Side-chain changes in a minibinder against PilT

The target was the bacterial twitching motility protein PilT, possibly a single domain of it. Its site was a largely helical surface with hydrophobic residues in the middle and polar groups around the edges.

Target sequence: MLLLDTHVLVWLDEGSHRLGANALQAIIESLPAGQLGVATISFWEIAMLIEKNRLTMQTALDVWRSDLLQAGLVEFPLQGTTALRAGQLQMFHGDPADRIIVATAIENGATLVTADEKILSWVPLQQKIDARL

Starting 92-residue minibinder: QSEFPIVIFIPKELGGSEKDIEGPEVDLDDFDIDDEDISDDEIVDEIARIFLEAYEEKTGIEYTDDLYNYVFKRAKMQYKILKEAKEEEEEQ

Structure prediction before any mutation:
Amino acid sequence: MLLLDTHVLVWLDEGSHRLGANALQAIIESLPAGQLGVATISFWEIAMLIEKNRLTMQTALDVWRSDLLQAGLVEFPLQGTTALRAGQLQMFHGDPADRIIVATAIENGATLVTADEKILSWVPLQQKIDARL
Amino acid sequence: QSEFPIVIFIPKELGGSEKDIEGPEVDLDDFDIDDEDISDDEIVDEIARIFLEAYEEKTGIEYTDDLYNYVFKRAKMQYKILKEAKEEEEEQ
């Protein structure tokens, strides 16, 4: 089970060169098996980027999300237990959304695919893939 | 070089069969993905029909519009990812 960080989801959708060959291979293998997921908070982050004109999307965001889920992506809901775990992460200096994504990965035993150095350098998260490699 | 095939599993709940159905492996090298006269959606439609014809042959059950849509959307995402991966390899 892979969990995509918000920027990795965007890179995958755009076909960005920043997504590395190792990460892309893991994603390709996971999608048909129903083992490729995204956290609900990532859609909130994308909505905020669009509202702030920092991301442009040709498709309405609700349609885009629906299309991804129908294509086989799994969405991990934000539950109260997730929120508590996110608030309690020790020595992690990520913003609230980063904390929620990391907590989602831990709670579900998922491997987090990310290029965020704050997440990659955080030792207690063992199951992670550098999205750029 | 060897590429990852497109593979679609039809769950028994959606397919009306007693077990989940693994479709054939579909290799993008069998398609002319660079033909400017053929859209990506036309190629994906052809891929989806390969899966659905194989499904009907295995089960004897005629596929529904809902099953077509399920297969098409999954094929489309796998196709997009694999096509972009092939383009990156060719640029190296």

The binder engaged mainly through its second helix, setting Met77, Ile81 and Leu82 against target Leu12, Ile28, Leu31 and Ala71. All structures and binding effects were computed, not measured. Each step changed the best design so far and was compared with it.

1. Per the model, binding after p.Val7Leu/p.Met77Phe moved neither up nor down. In helix 2, Phe77 kept methionine's contacts with target Leu31 and Ala71 and added Leu68 and Leu73. Binder loop residue 7 settled against target Pro32, which binder Gln78 released. The extra bulk brought no net gain and was not kept.

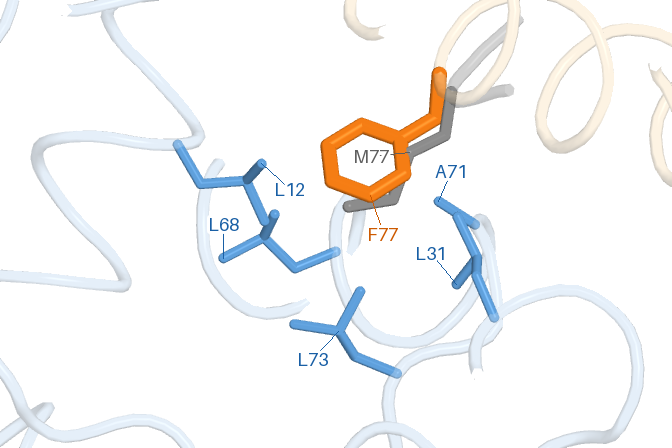
Binder p.Met77Phe, old side chain gray and new orange, with target Leu31, Leu68, Ala71 and Leu73 in blue. Only one of the repeated predictions is pictured each time, with dashes for its possible hydrogen bonds; some don't hold up in repeat predictions, and the text doesn't count them.

2. For predicted binding, p.Lys73Glu/p.Arg74Glu was detrimental. In helix 2, Lys73 had formed a salt bridge to target Asp67 and a hydrogen bond to target Gln70, while Arg74 lay against target Ala71. Charge repulsion from Asp67 is plausible, but the discarded variant could not be placed reliably.

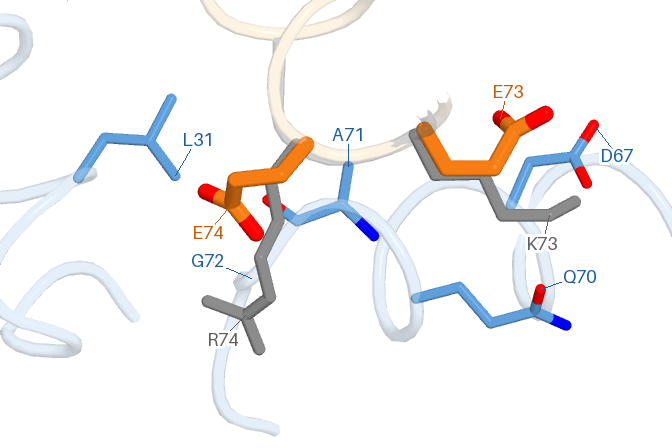
p.Lys73Glu/p.Arg74Glu overlaid on the earlier pose, with target Asp67, Gln70 and Ala71.

3. The prediction for p.Arg74Leu/p.Lys80Tyr was poorer binding, and the pair was dropped. Lys80, in helix 2, had held target Asp13 through a salt bridge and a backbone hydrogen bond. Tyrosine lacks that charge, and leucine might fit target Ala71 differently from arginine, though the new contacts were uncertain.

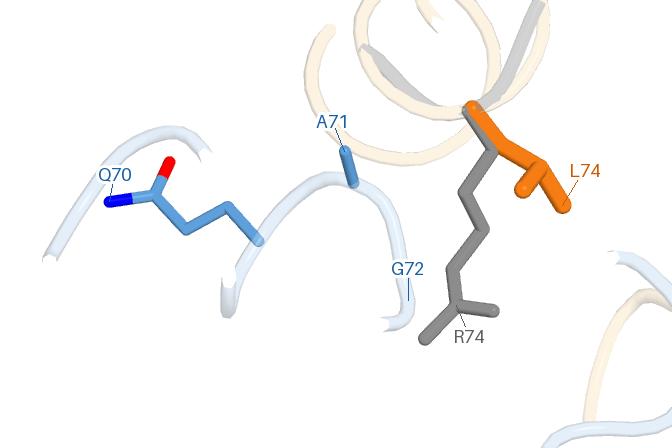
p.Arg74Leu overlaid on the earlier pose, with target Gln70, Ala71 and Gly72.

4. The changes p.Arg49Glu/p.Met77Leu left modelled binding about unchanged and were not kept. Leu77 covered target Leu31 and Ala71 as methionine had, consistent with their similar size and hydrophobicity. Binder position 49, in helix 1, made no lasting target contact with either charge.

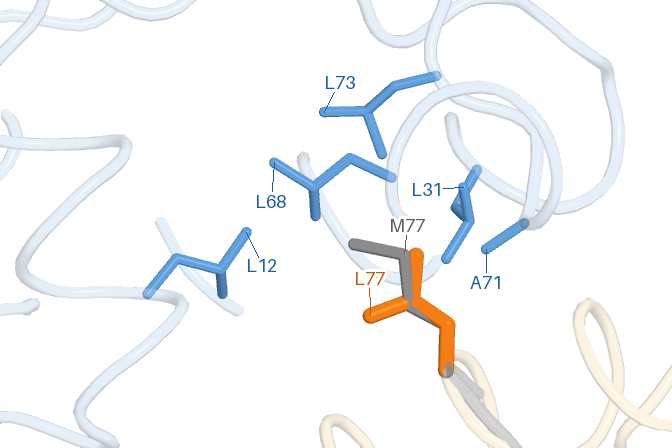
p.Met77Leu with target Leu31, Leu68 and Ala71.

5. Carrying p.Gln78Phe/p.Glu91Ser, the binder formed a weaker predicted interaction. In helix 2, Gln78 had rested against target Leu31 and Pro32, whereas Glu91 only grazed target His17. An aromatic ring may have crowded position 78, but no dependable pose showed this. The starting design stayed.

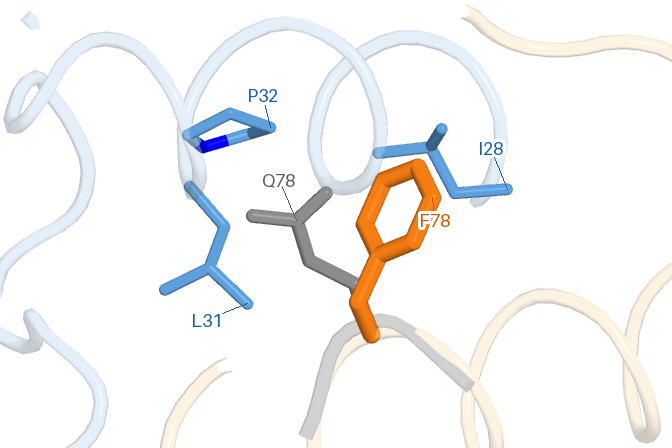
p.Gln78Phe with target Ile28, Leu31 and Pro32.

6. Applied to this binder, p.Phe9Ile/p.Leu82Phe was predicted to be neutral and was set aside. Loop residue 9 still just brushed target Pro32. Phe82 lost leucine's contact with target Ile28, perhaps offset by binder Ala85 meeting target Leu24 and binder Glu91 hydrogen-bonding to target His17.

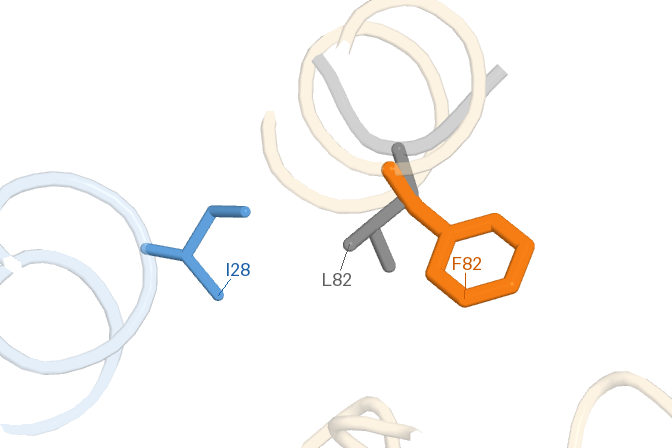
p.Leu82Phe with target Ile28.

7. Computed binding after p.Phe4Val/p.Lys80Arg/p.Glu88Asp stayed about level, so none was kept. Loop residue Phe4 had covered target Gln25, Ile28 and Glu29; valine reached only Ile28. Arg80 lost the salt bridge but bonded to the backbone of target Leu12 and Asp13. In helix 2, Asp88 preserved glutamate's hydrogen bond to target His17.

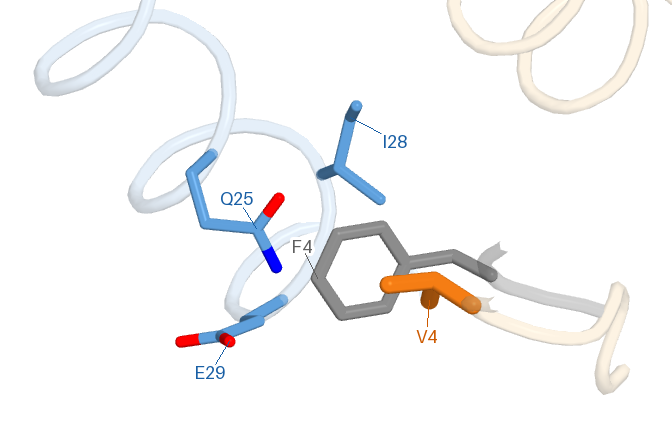
p.Phe4Val with target Gln25, Ile28 and Glu29.

8. For modelled binding, p.Arg74Met/p.Lys80Tyr was unfavorable, and it was discarded. As in step 3, the side chains facing target Ala71 and Asp13 both lost their positive charge, and the pose became uncertain. The shared tyrosine was a suspect, but was never tested alone.

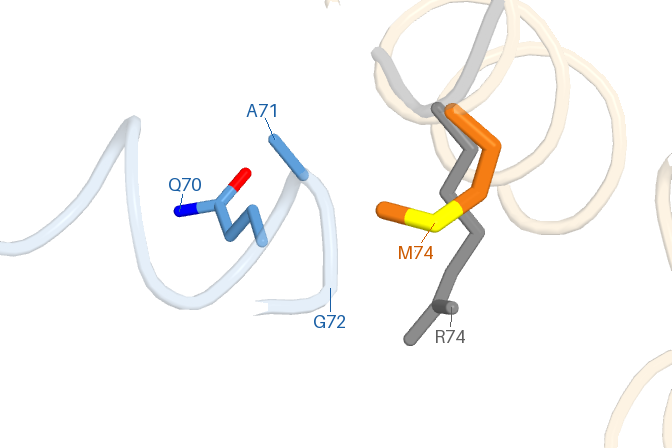
p.Arg74Met overlaid on the earlier pose, with target Gln70, Ala71 and Gly72.

9. The computed verdict on p.Phe4Tyr/p.Arg74His/p.Met77Leu was poorer binding, leaving the starting design in place. The new contacts were unresolved. Because Leu77 had been tolerated in step 4, likelier causes were the added hydroxyl near target Ile28 or the shorter histidine facing target Ala71.

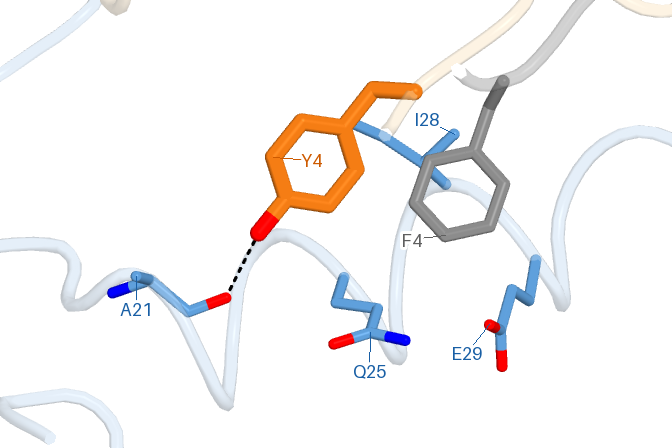
p.Phe4Tyr with target Gln25, Ile28 and Glu29.

10. The pair p.Leu82Ala/p.Glu88Val strengthened predicted binding, giving a new best design so far. Val88 traded a hydrogen bond to target His17 for nonpolar contact with target Ala21 and Leu24, a patch that plausibly suits a hydrophobic side chain. Ala82 nearly let go of target Ile28, while binder Ile81 and Phe9 gained contact with target Ile27 and Pro32, respectively. Neither change could be credited alone.

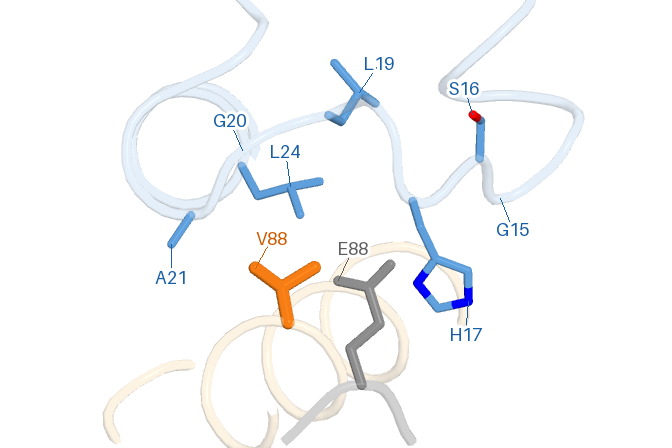
p.Glu88Val with target His17, Ala21 and Leu24.

11. With p.Met77Leu/p.Lys86Arg, the modelled interaction roughly matched that of the best design so far, which stayed. Leucine again stood in for methionine against target Leu31 and Ala71. Neither lysine nor arginine at helix 2 position 86 engaged the target consistently.

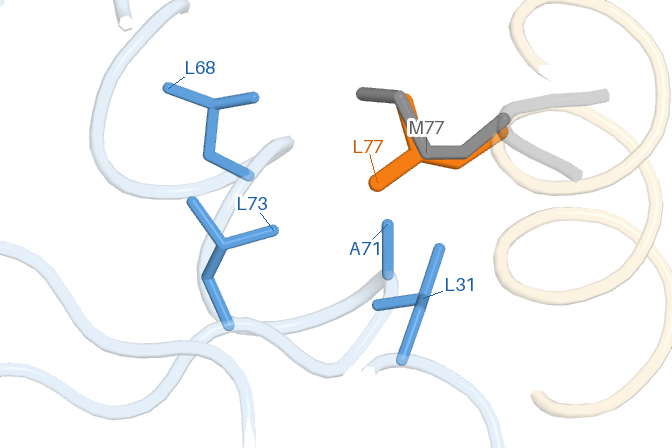
p.Met77Leu with target Leu31, Ala71 and Leu73.

12. In this binder, p.Glu3Gln/p.Glu91Asp was predicted to be neutral and was not adopted. Loop residue Gln3 turned a glancing contact with target Gln25 into a hydrogen bond, while the shorter Asp91 lost one to target His17. The effects may have cancelled.

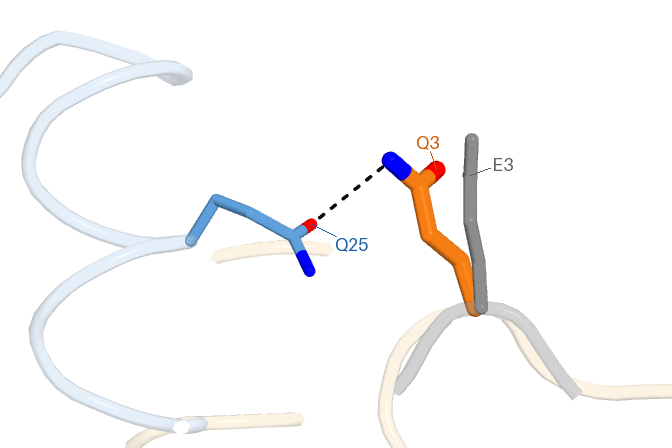
p.Glu3Gln with target Gln25.

13. Per the model, binding after p.Gln78Val/p.Ile81Ala fell sharply. Ile81 had nestled among target Leu12, Ile27 and Ile28, where alanine would probably leave a gap. Valine, shorter and less helix-friendly than glutamine, may also have served target Leu31 and Pro32 poorly. The rejected variant had no trustworthy placement.

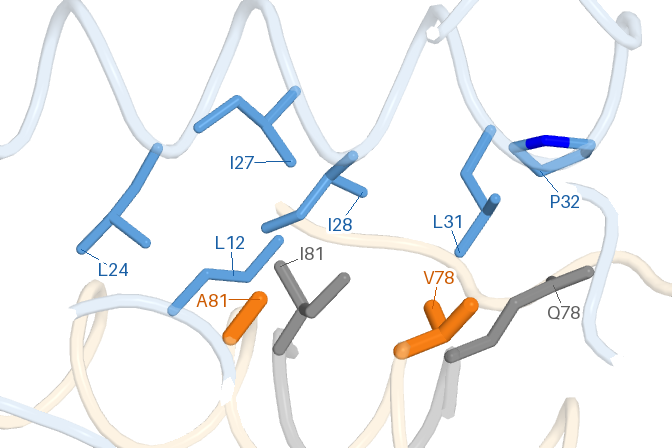
p.Gln78Val/p.Ile81Ala with target Leu12, Ile27, Ile28, Leu31 and Pro32.

14. For predicted binding, p.Gln78Ile/p.Lys80Ala was severely detrimental and was dropped. Alanine could not reproduce lysine's bonds to target Asp13, and position 78 again put a beta-branched residue opposite target Leu31 and Pro32. With the pose undetermined, either or both could have been responsible.

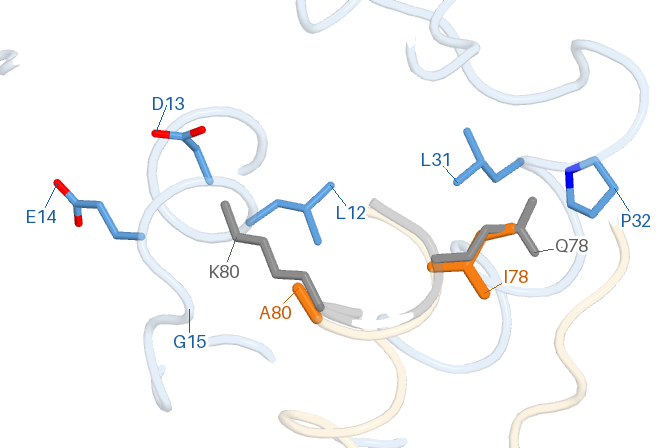
p.Gln78Ile/p.Lys80Ala with target Asp13, Leu31 and Pro32.

15. The prediction for p.Arg74Phe/p.Ala85Ser was much poorer binding, so the step 10 design stayed. Ala85, in helix 2, had touched target Leu24, an unpromising neighbor for a hydroxyl, and a rigid ring replaced the flexible arginine at target Ala71. No reliable structure distinguished these explanations.

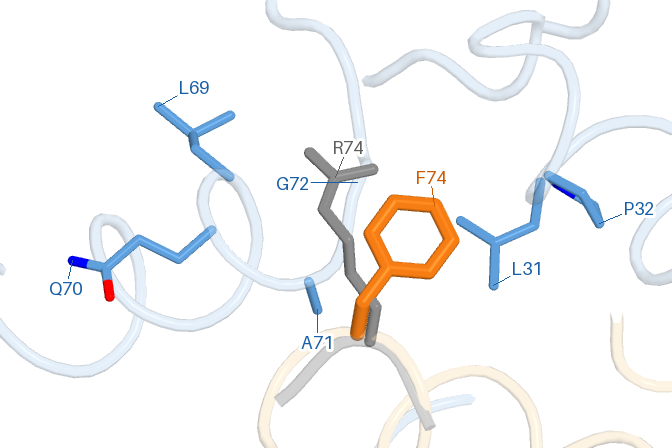
p.Arg74Phe overlaid on the earlier pose, with target Leu31, Gln70 and Ala71.

16. Together, p.Lys73Leu/p.Ile81Val/p.Glu84Leu greatly strengthened predicted binding, and all were carried forward. Leu84 met target Gly15 and Leu24 as glutamate had, perhaps sparing the cost of burying a charge. Val81 retained target Leu12, Ile27 and Ile28, while Leu73 touched target Gln70 without the former hydrogen bond. Binder Pro5, Met77 and Glu87 newly reached target Ile28, Leu73 and His17, respectively. Each change's share remained unknown.

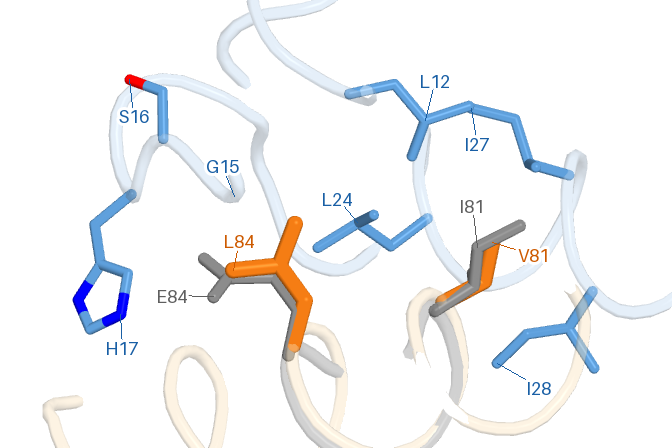
p.Ile81Val/p.Glu84Leu with target Gly15, Leu24, Ile27 and Ile28.

17. Carrying p.Phe9Ser/p.Leu73Lys, the binder formed a stronger predicted interaction and became the best design so far. Restored Lys73 regained its hydrogen bond to target Gln70, while Ser9 gave up phenylalanine's contact with target Pro32. This suggested, without isolating it, that binder Leu73 had not driven the previous gain.

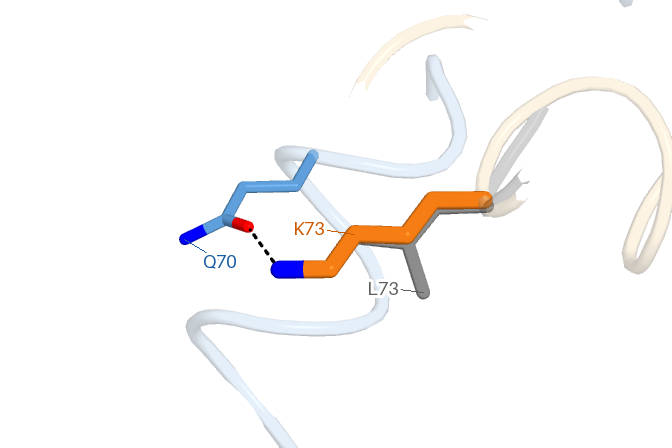
p.Leu73Lys with target Gln70.

18. Applied to that design, p.Val81Ile/p.Val88Ile was predicted to be detrimental and was not kept. Ile81 touched target Leu12, which valine by then no longer reached, as well as Ile27 and Ile28. Ile88 exchanged target Ala21 for Leu19 while keeping His17 and Leu24. These contacts did not clearly explain the loss.

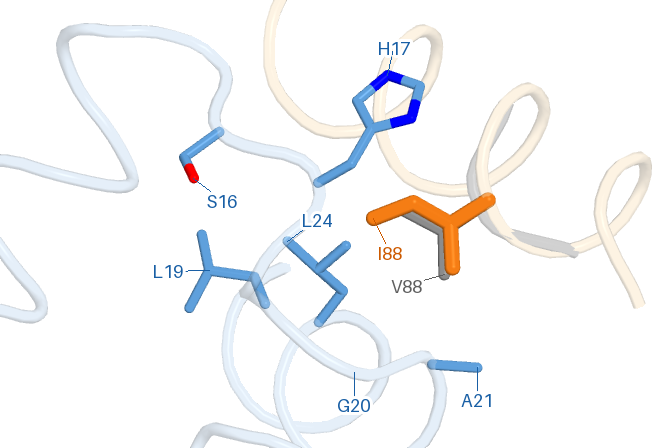
p.Val88Ile with target His17, Leu19, Ala21 and Leu24.

The best design overall came from step 17. It carried p.Phe9Ser/p.Ile81Val/p.Leu82Ala/p.Glu84Leu/p.Glu88Val, had a confidently modelled interface, and was predicted to bind far better than the start.

Final sequence: QSEFPIVISIPKELGGSEKDIEGPEVDLDDFDIDDEDISDDEIVDEIARIFLEAYEEKTGIEYTDDLYNYVFKRAKMQYKVAKLAKEVEEEQ

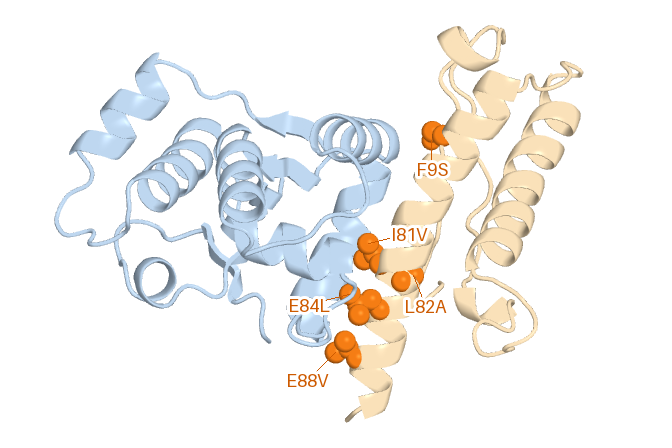
The final complex, target pale blue and binder pale orange, with side chains that differ from the start as orange spheres.

Against this target, the predictions favored a helix with a stripe of modestly sized hydrophobic side chains: Met77 against target Leu31, Ala71 and Leu73; Val81 against target Ile27 and Ile28; and Leu84, Ala85 and Val88 around target Leu24. They favored polar partners at the edges: Lys73 for target Gln70, Lys80 for target Asp13, and Glu87 and Glu91 for target His17. Leucine or phenylalanine at binder position 77, and arginine at 80, appeared tolerable without evident benefit.

The predictions also favored keeping binder Arg74 and Gln78, since every variant replacing either fared worse. They disfavored variants with acids at 73 and 74, an uncharged residue at 80, alanine at 81, serine at 85, or isoleucine at both 81 and 88. All these changes came in combinations, so the preferences at single positions remain inferences.